Shaping an antibody interface against a BON domain protein

The starting design is an antibody Fv modelled against a BON domain-containing protein from Chloroflexota.

Target: MTMFEKEIKLLVMAALRDNPDTCTQPIRVQVRGRNIMLSGLVANENVILEAIISVESVSEFLNVYSRLMVREAEATPAYRNMTATAAV

Starting design: VH: EVKLVESGGGLVKPGGSLKLSCAASGFTVKSYQISWVRQTPEKRLEWVATITKSGLPKYSLDSVKGRFTFFRDNARNTLYLQMSSLRSEDTAMYFCSRGNKDGFLEYWGQGTLVTVSS VL: DVLMTQTPLSLPVGLGDQASISCRSSQSLVRRNGYNYLEWYLQKPGQSPKLLIYKASNRASGVPDRFSGSGSGTDFTLKISRVEAEDLGVYYCFQGYRSSGTFGGGTKLEIK

Structure prediction before any mutation:
């Protein structure tokens, strides 16, 4: 990860911490160039939208992609546990 | 110069539909989050909806979910609020607004009036 | 929901007087970065709202220094040190973050 990407990641993480709807949520941030990928299991769909909005506000030039999922929307505990264990 | 111009308001009966437009100039609508805010006859301000840079709408009022659709036409640099199943409580001046790094609603249009009345 | 309570609802003043408008929130507006995310807006007659103050105490671009915001947590104040005719209108406080939020009910500043 480049120095530019490390700086973007810090700003994105700060934006998520500044938003009360996202600051306590387990959101993982991956940066590749100007592309930001958000992932994790979050409390509700509002958190997903608020996370996208917060990260978009960091810079007009960022592309934000979401793989965030709603925790209560998952069908089985076994799938959730396997997904969380496999995520590194 | 950032400008936002709303249009498409008018008088409509309950149950009716209207499509509001927000024409933007001085910036590219795809690059910013844009919001609809309405002002009731009692002068109360209500945040209605925001659209993400990728075009995903977030509706702030439960009362409009399923009745209003917020979308964007990048080629025309214009945003739309399709309103259906209108109720008397939807009577308001509708503003589109864009934030800046400092304020969340820094740029406002002049508004377009929607009146829902029998 | 965060409830925003403004007082007074109407504030008659003489030109040159000091004016003070109060805003209370049902929840703390301070964030982890230490800032209070409270904004003040002015809507002059026949116009759209305009941003005056952001993050509780910072004046927006072009706003005269006779406007000052203060407060923290749940209690906030907008002061106008010397009211001018161009300051008349309805003042709103606002809490939120980029995609939604709650406005106070408004305070009408009018000539005594």
């Amino acid at each position: 990860m480049t120095m530019f990407e490390k700086e973007i990641k810090l700003l994105v993480m700060a934006a998520l911490r500044d938003n009360p709807d996202t600051c306590t949520q387990p959101i993982r941030v991956q940066v590749r160039g100007r592309n930001i990928m958000l992932s994790g299991l979050v409390a509700n769909e509002n958190v997903i939208l608020e996370a996208i909005i917060s990260v978009e506000s960091v810079s007009e030039f960022l592309n934000v992609y979401s793989r965030l999922m709603v925790r209560e929307a998952e069908a089985t505990p076994a799938y959730r546990n396997m997904t969380a264990t496999a995520a590194v | 110069e950032v400008k936002l111009v709303e249009s498409g308001g008018g008088l409509v009966k309950p149950g009716g539909s209207l499509k509001l437009s927000c024409a933007a100039s001085g910036f590219t609508v795809k690059s910013y989050q844009i919001s609809w805010v309405r002002q009731t006859p009692e002068k109360r301000l209500e945040w209605v909806a925001t659209i993400t840079k990728s075009g995903l709408p977030k509706y702030s009022l439960d009362s409009v979910k399923g009745r209003f659709t917020f979308f964007r036409d990048n080629a025309r640099n214009t945003l739309y609020l399709q309103m259906s199943s209108l109720r008397s409580e939807d009577t308001a001046m509708y503003f589109c607004s864009r934030g800046n790094k400092d304020g969340f609603l820094e740029y406002w249009g002049q508004g377009t009036l929607v009146t829902v009345s029998s | 929901d965060v409830l925003m309570t403004q007082t007074p609802l109407s504030l008659p003043v003489g030109l040159g007087d000091q004016a003070s408008i109060s805003c209370r929130s049902s929840q703390s507006l301070v964030r982890r970065n230490g800032y209070n995310y409270l904004e003040w807006y002015l809507q002059k007659p026949g116009q759209s709202p305009k941003l005056l103050i952001y993050k509780a105490s910072n004046r927006a671009s072009g706003v005269p220094d006779r406007f000052s915001g203060s407060g923290s947590g749940t209690d906030f104040t907008l002061k106008i040190s010397r009211v001018e005719a161009e300051d008349l209108g309805v003042y709103y406080c606002f809490q939120g973050y980029r995609s939604s939020g709650t406005f106070g009910g408004g305070t009408k500043l009018e000539i005594k």

Heavy and light chain residues carry the prefixes H: and L: and are numbered sequentially along each chain; target residues have no prefix. The heavy chain lies along a helix bearing L49, E50, I52, I53 and E56 and reaches the loop at E60. The light chain covers D18 to P20 and also meets the helix. Every structure and binding effect described here is computed, not measured. Each mutant is built on and compared with the template, the best design so far.

The first mutant, L:R31F, is predicted to bind much more weakly than the template. The arginine rests against P20, whereas the phenylalanine mutant finds no reliable placement. A positive charge may suit this acidic neighbourhood better than a ring.

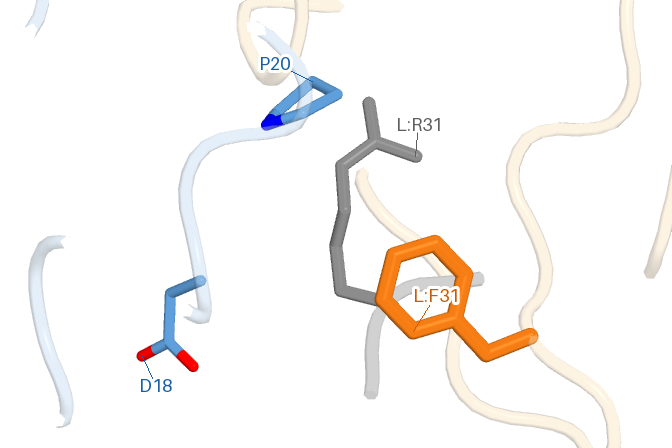
L:R31F overlaid on the earlier pose near D18 and P20, with the old side chain gray, the new one orange and target residues blue. In every panel, a dashed line is a polar contact in that particular model; a bond that most other predictions lack is treated as absent in the text.

Together, H:V29F, H:S31N and H:K53R are strongly beneficial to predicted binding. H:S31 only grazes E60, while asparagine lies against it and hydrogen-bonds to its backbone. H:R53 keeps the lysine's hold on E56 and S59, trading a bond to the E60 backbone for bonds to the backbones of E56 and L62. H:29 makes no lasting contact either way. No swap can be credited alone, and all three enter the template.

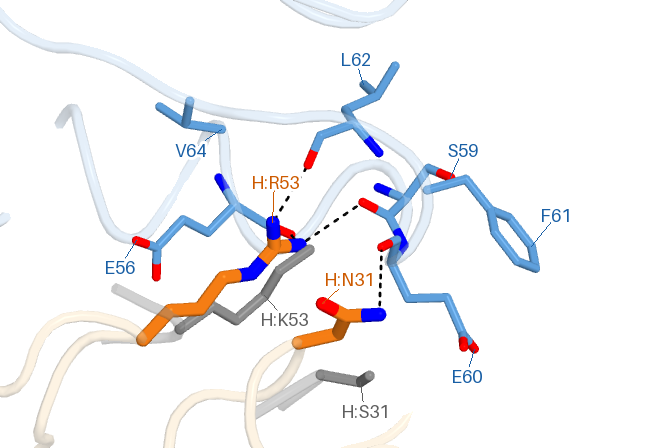
H:K53R and H:S31N beside E56, S59, E60 and L62.

Engineered into this template, H:R53L greatly loosens predicted binding. No dependable pose emerges, probably because leucine's side chain cannot donate the hydrogen bonds that arginine offers the target backbone.

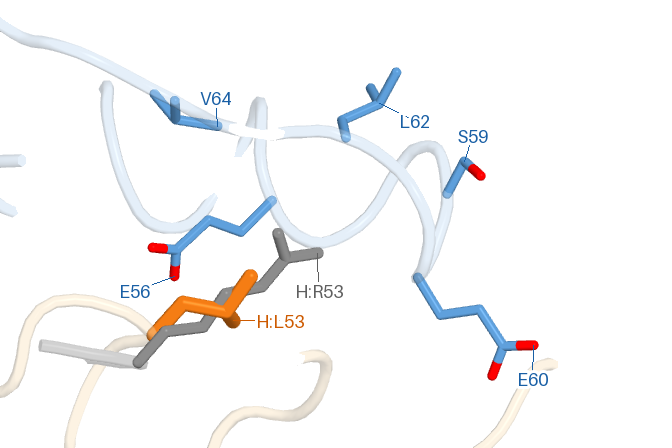
H:R53L beside E56, S59, E60 and L62.

Predicted engagement wanes sharply with H:P57S, L:N33I and L:R98A combined. In the template, H:P57 brushes L49, L:N33 hydrogen-bonds to D18 and L:R98 leans on S57. The mutant cannot be placed with confidence. Isoleucine cannot make the asparagine's bond, but the swaps are not separable.

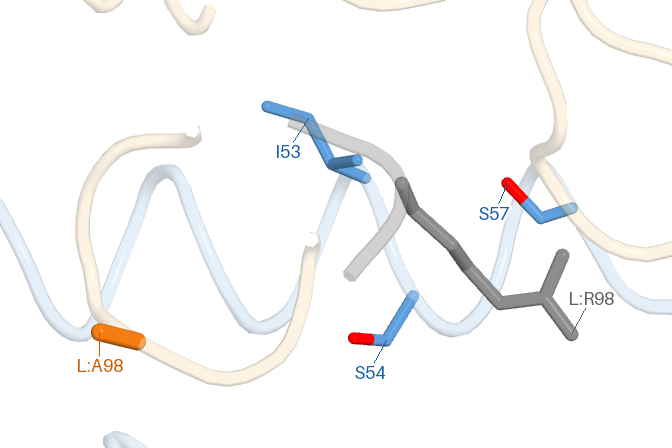
L:R98A overlaid on the earlier pose near I53, S54 and S57.

The H:T50N mutant is expected to bind far more weakly. Threonine sits against I53, which asparagine hardly reaches. A compact, branched side chain probably fits this hydrophobic spot better than a polar amide.

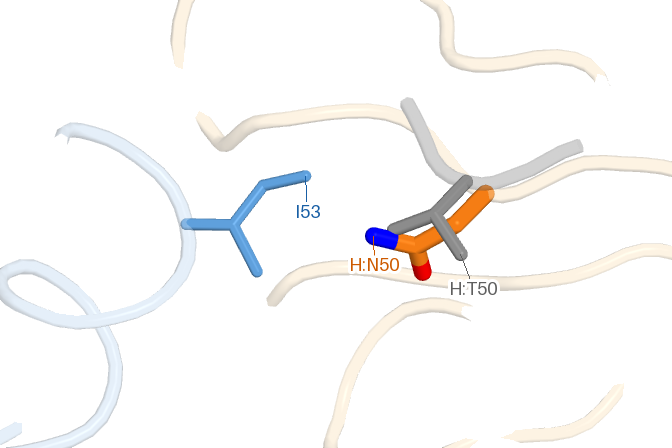
H:T50N beside I53.

For predicted binding, the combination of H:R53K, L:R31L and L:R32S is detrimental. Lysine keeps most of the arginine's contacts. L:31 moves from P20 to D18, and L:32, formerly just skimming R17, hydrogen-bonds to D18. The pose shifts: L:S99 exchanges its bond to E50 for one to D21, and H:N31 loses its bond to E60. Removing two light-chain arginines near acidic residues may cost more than the new bonds return.

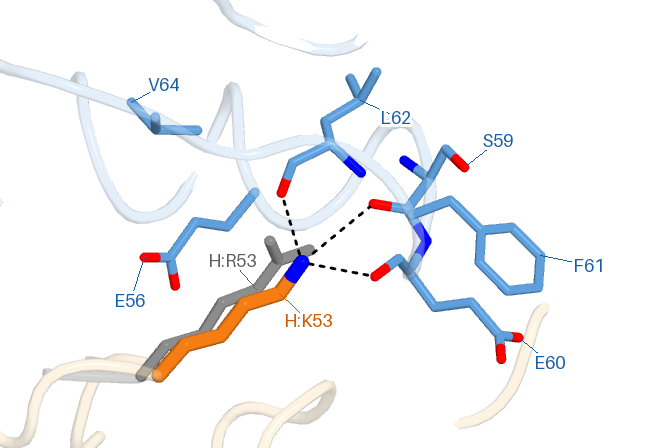
H:R53K beside E56, S59, E60 and L62.

Introducing L:R98E greatly weakens modelled binding. The arginine lies against S57, while the glutamate mutant has no trustworthy pose. Repulsion from an already acidic surface is a plausible cause.

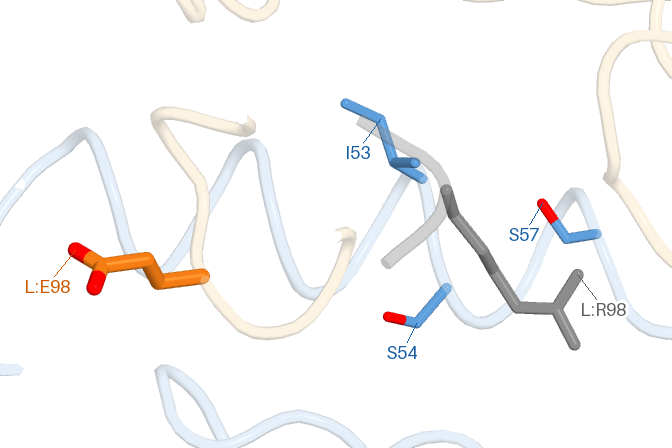
L:R98E overlaid on the earlier pose near I53, S54 and S57.

With H:F104K, predicted engagement intensifies. Neither residue at this CDR-H3 position touches the target consistently, so direct contacts do not explain the gain. Added positive charge or an altered loop shape might contribute. The swap joins the template.

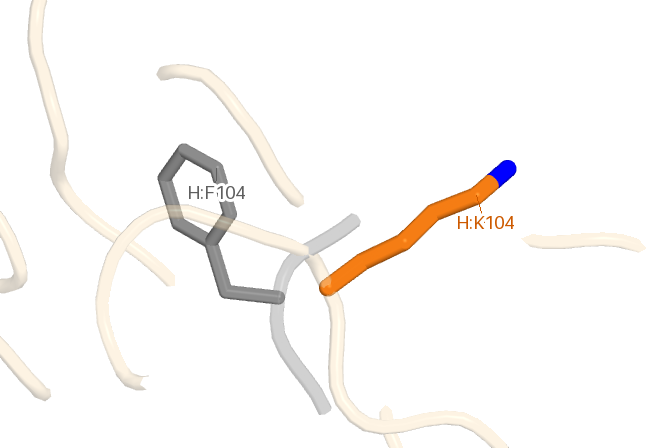
H:F104K, with no target residue close enough to be drawn.

The H:T52R mutant is predicted to bind much more weakly. Threonine nestles against I52, and with arginine the model settles on no credible pose. A long, charged side chain probably cannot fit so close to the helix.

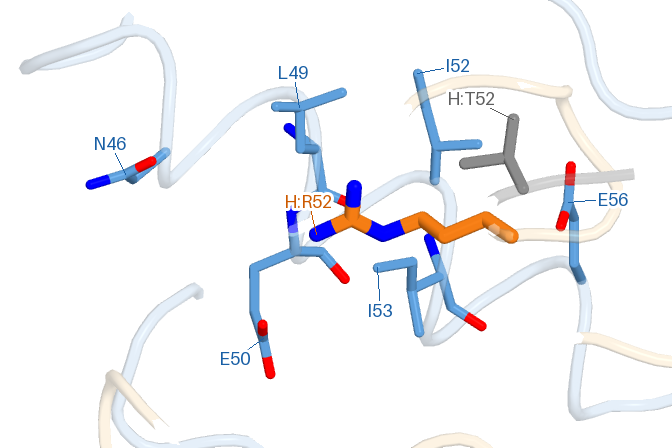
H:T52R overlaid on the earlier pose near L49, I52, I53 and E56.

Taken together, H:T50K, H:L56K and H:K58Q are highly detrimental to computed binding. The new lysines still meet I53 and L49, respectively, and H:K56 also reaches I52, but both bring charge to hydrophobic residues. H:Q58 gives up the salt bridge to E50 and the contact with I53, forming hydrogen bonds to N46 and E50. Any of these changes could contribute.

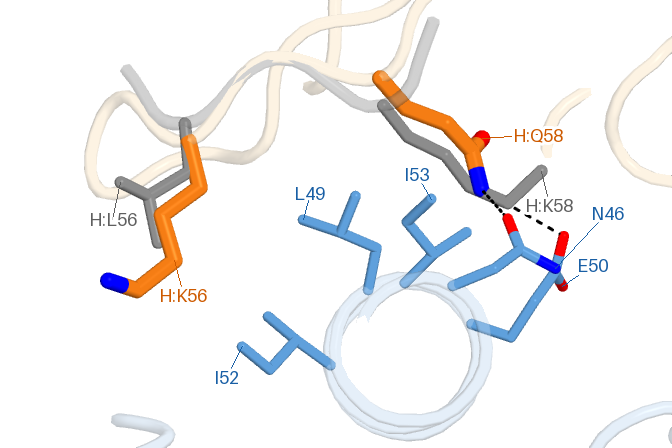
H:K58Q and H:L56K beside N46, L49, E50, I52 and I53.

Placed in the template, L:R98S roughly preserves predicted binding. In the current pose, the arginine touches P20 and forms a salt bridge with D21. Serine makes no lasting contact, while H:K58 gains a hydrogen bond to N46. The salt bridge thus appears dispensable, and the earlier glutamate may have suffered mainly from its negative charge. The template keeps arginine.

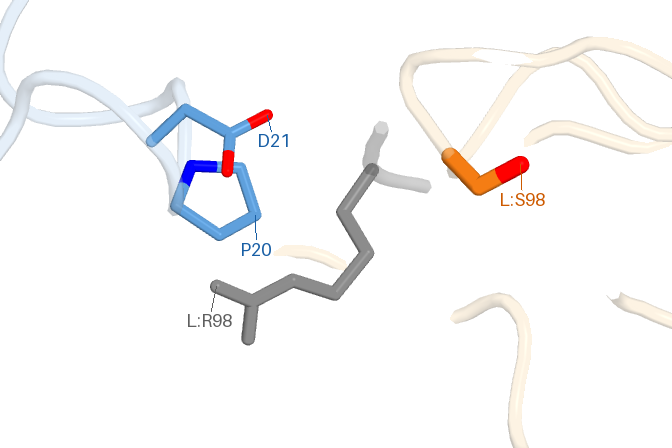
L:R98S beside P20 and D21.

With H:R53K alone, predicted engagement persists essentially unchanged. Lysine retains the contact with E56 and bonds to the backbones of S59, E60 and L62, and H:K58 again reaches N46. Either long, basic side chain seems to serve here, unlike leucine. Arginine stays.

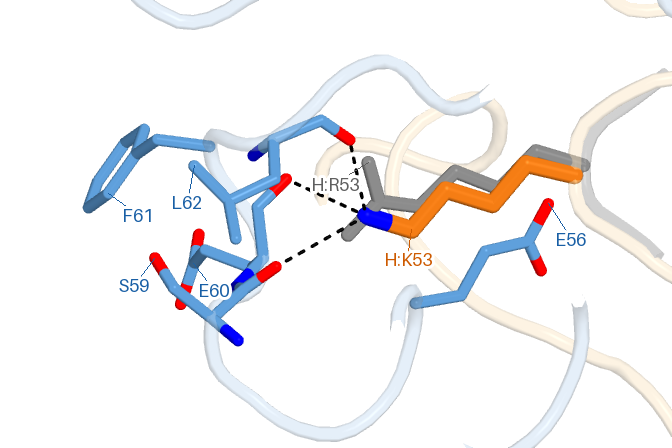
H:R53K beside E56, S59, E60 and L62, with the old binder overlaid on the new pose.

The H:T50M mutant is expected to bind far more weakly. Methionine meets I53 as threonine does, but H:Q33 no longer lies against I53, nor H:K58 against E50. The longer side chain may crowd its neighbours. With the asparagine result, this suggests that shape matters more than hydrophobicity alone.

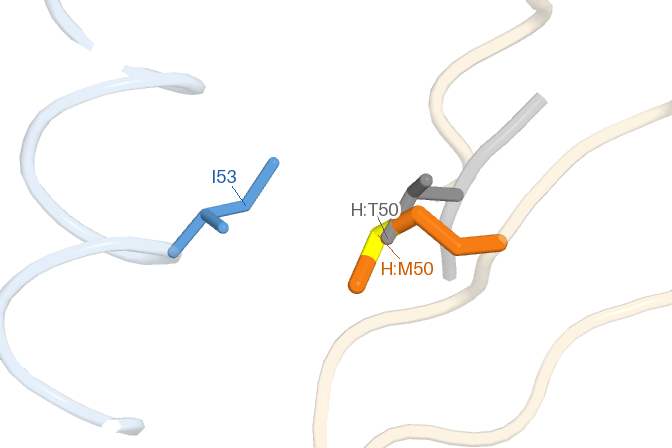
H:T50M beside I53.

As far as predicted binding goes, L:S99N is about neutral. Serine bonds to D21 through its backbone, whereas asparagine hydrogen-bonds to E50 and rests against E50 and I53. One set of contacts apparently compensates for the other, and serine is retained.

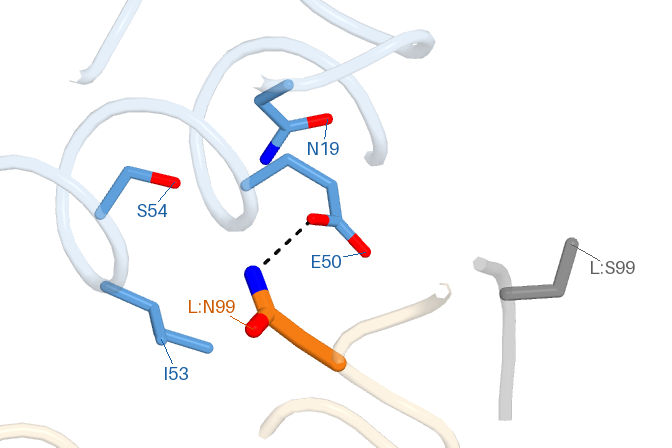
L:S99N near N19, E50 and I53, with the old binder overlaid on the new pose.

Combining H:R53K, H:D102E and L:S99R greatly loosens predicted binding. Lysine again holds the target backbone, and H:102 makes no regular contact before or after. L:R99 gives up the bond to D21 and lies against E50 and I53 without a salt bridge. Since H:R53K alone is neutral, suspicion falls on the other swaps or the combination, perhaps through crowding by the arginine.

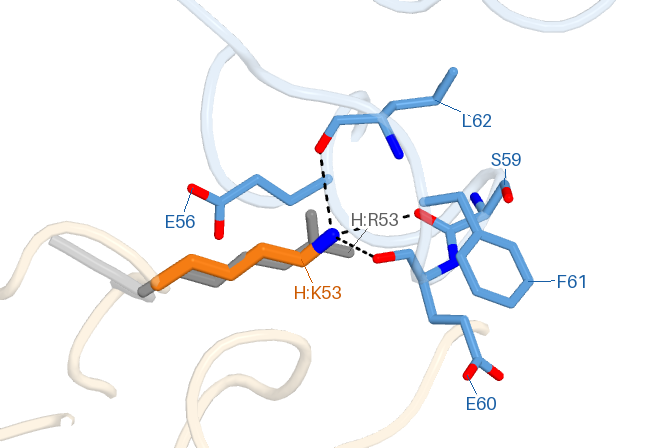
H:R53K beside E56, S59, E60 and L62.

Modelled engagement falls steeply with H:N31H, H:T50F and H:N100M together. Histidine keeps the contact with E60 and adds F61, phenylalanine still meets I53, and H:100 goes from brushing I53 and S57 to brushing E60. H:Y32 loses its bond to E60, and H:Q33 and H:K58 lose the same packing as with H:T50M. That resemblance suggests crowding at H:50, though the swap is not isolated.

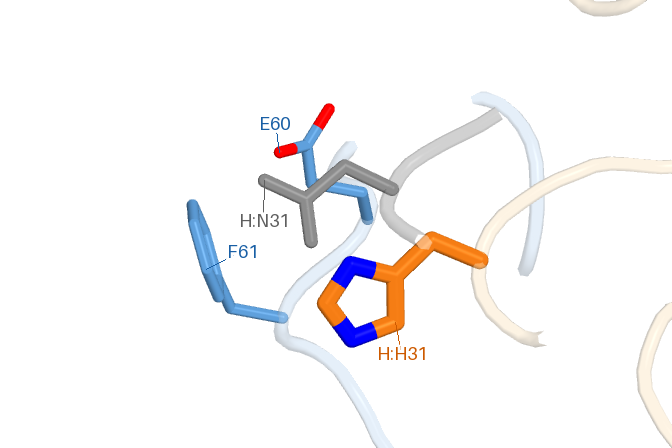
H:N31H beside E60 and F61.

The H:Y32F mutant is predicted to bind about as strongly as the template. Tyrosine hydrogen-bonds to E60, while phenylalanine simply lies against it, and H:K58 gains a bond to N46. The hydroxyl appears optional, and the template is unchanged.

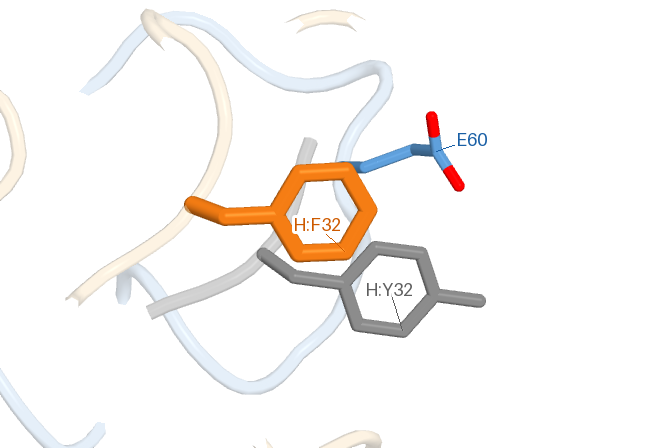
H:Y32F beside E60.

The best design overall carries H:V29F, H:S31N, H:K53R and H:F104K. It has a confidently modelled interface and is predicted to bind far more strongly than the starting design.

Final design: VH: EVKLVESGGGLVKPGGSLKLSCAASGFTFKNYQISWVRQTPEKRLEWVATITRSGLPKYSLDSVKGRFTFFRDNARNTLYLQMSSLRSEDTAMYFCSRGNKDGKLEYWGQGTLVTVSS VL: DVLMTQTPLSLPVGLGDQASISCRSSQSLVRRNGYNYLEWYLQKPGQSPKLLIYKASNRASGVPDRFSGSGSGTDFTLKISRVEAEDLGVYYCFQGYRSSGTFGGGTKLEIK

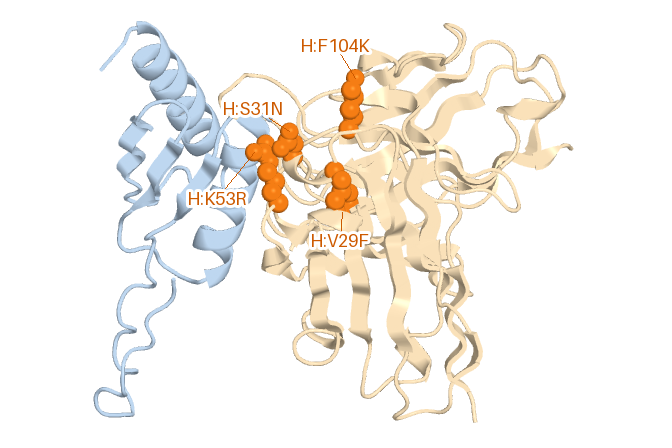
The final complex, with the target pale blue, the binder pale orange and side chains that differ from the start as orange spheres.

The predictions favor a close fit to the target's hydrophobic patch, with threonines at H:50 and H:52 against I53 and I52, and H:L56 over L49. Around it, they favor arginine or lysine at H:53 to reach E56 and the backbone of the following loop. H:Q33 bonding to I53 and E56, and H:K58 pairing with E50, complete the modelled core, although neither is tested alone. Either tyrosine or phenylalanine serves at H:32 beside E60, and lysine is preferred to phenylalanine at H:104 despite making no steady contact.

On the light chain, the predictions favor keeping L:R31 near P20, while L:98 accepts arginine or serine and L:99 serine or asparagine. They argue against longer side chains at H:50 and H:52, leucine at H:53, phenylalanine at L:31 and an acid at L:98 facing this acidic surface.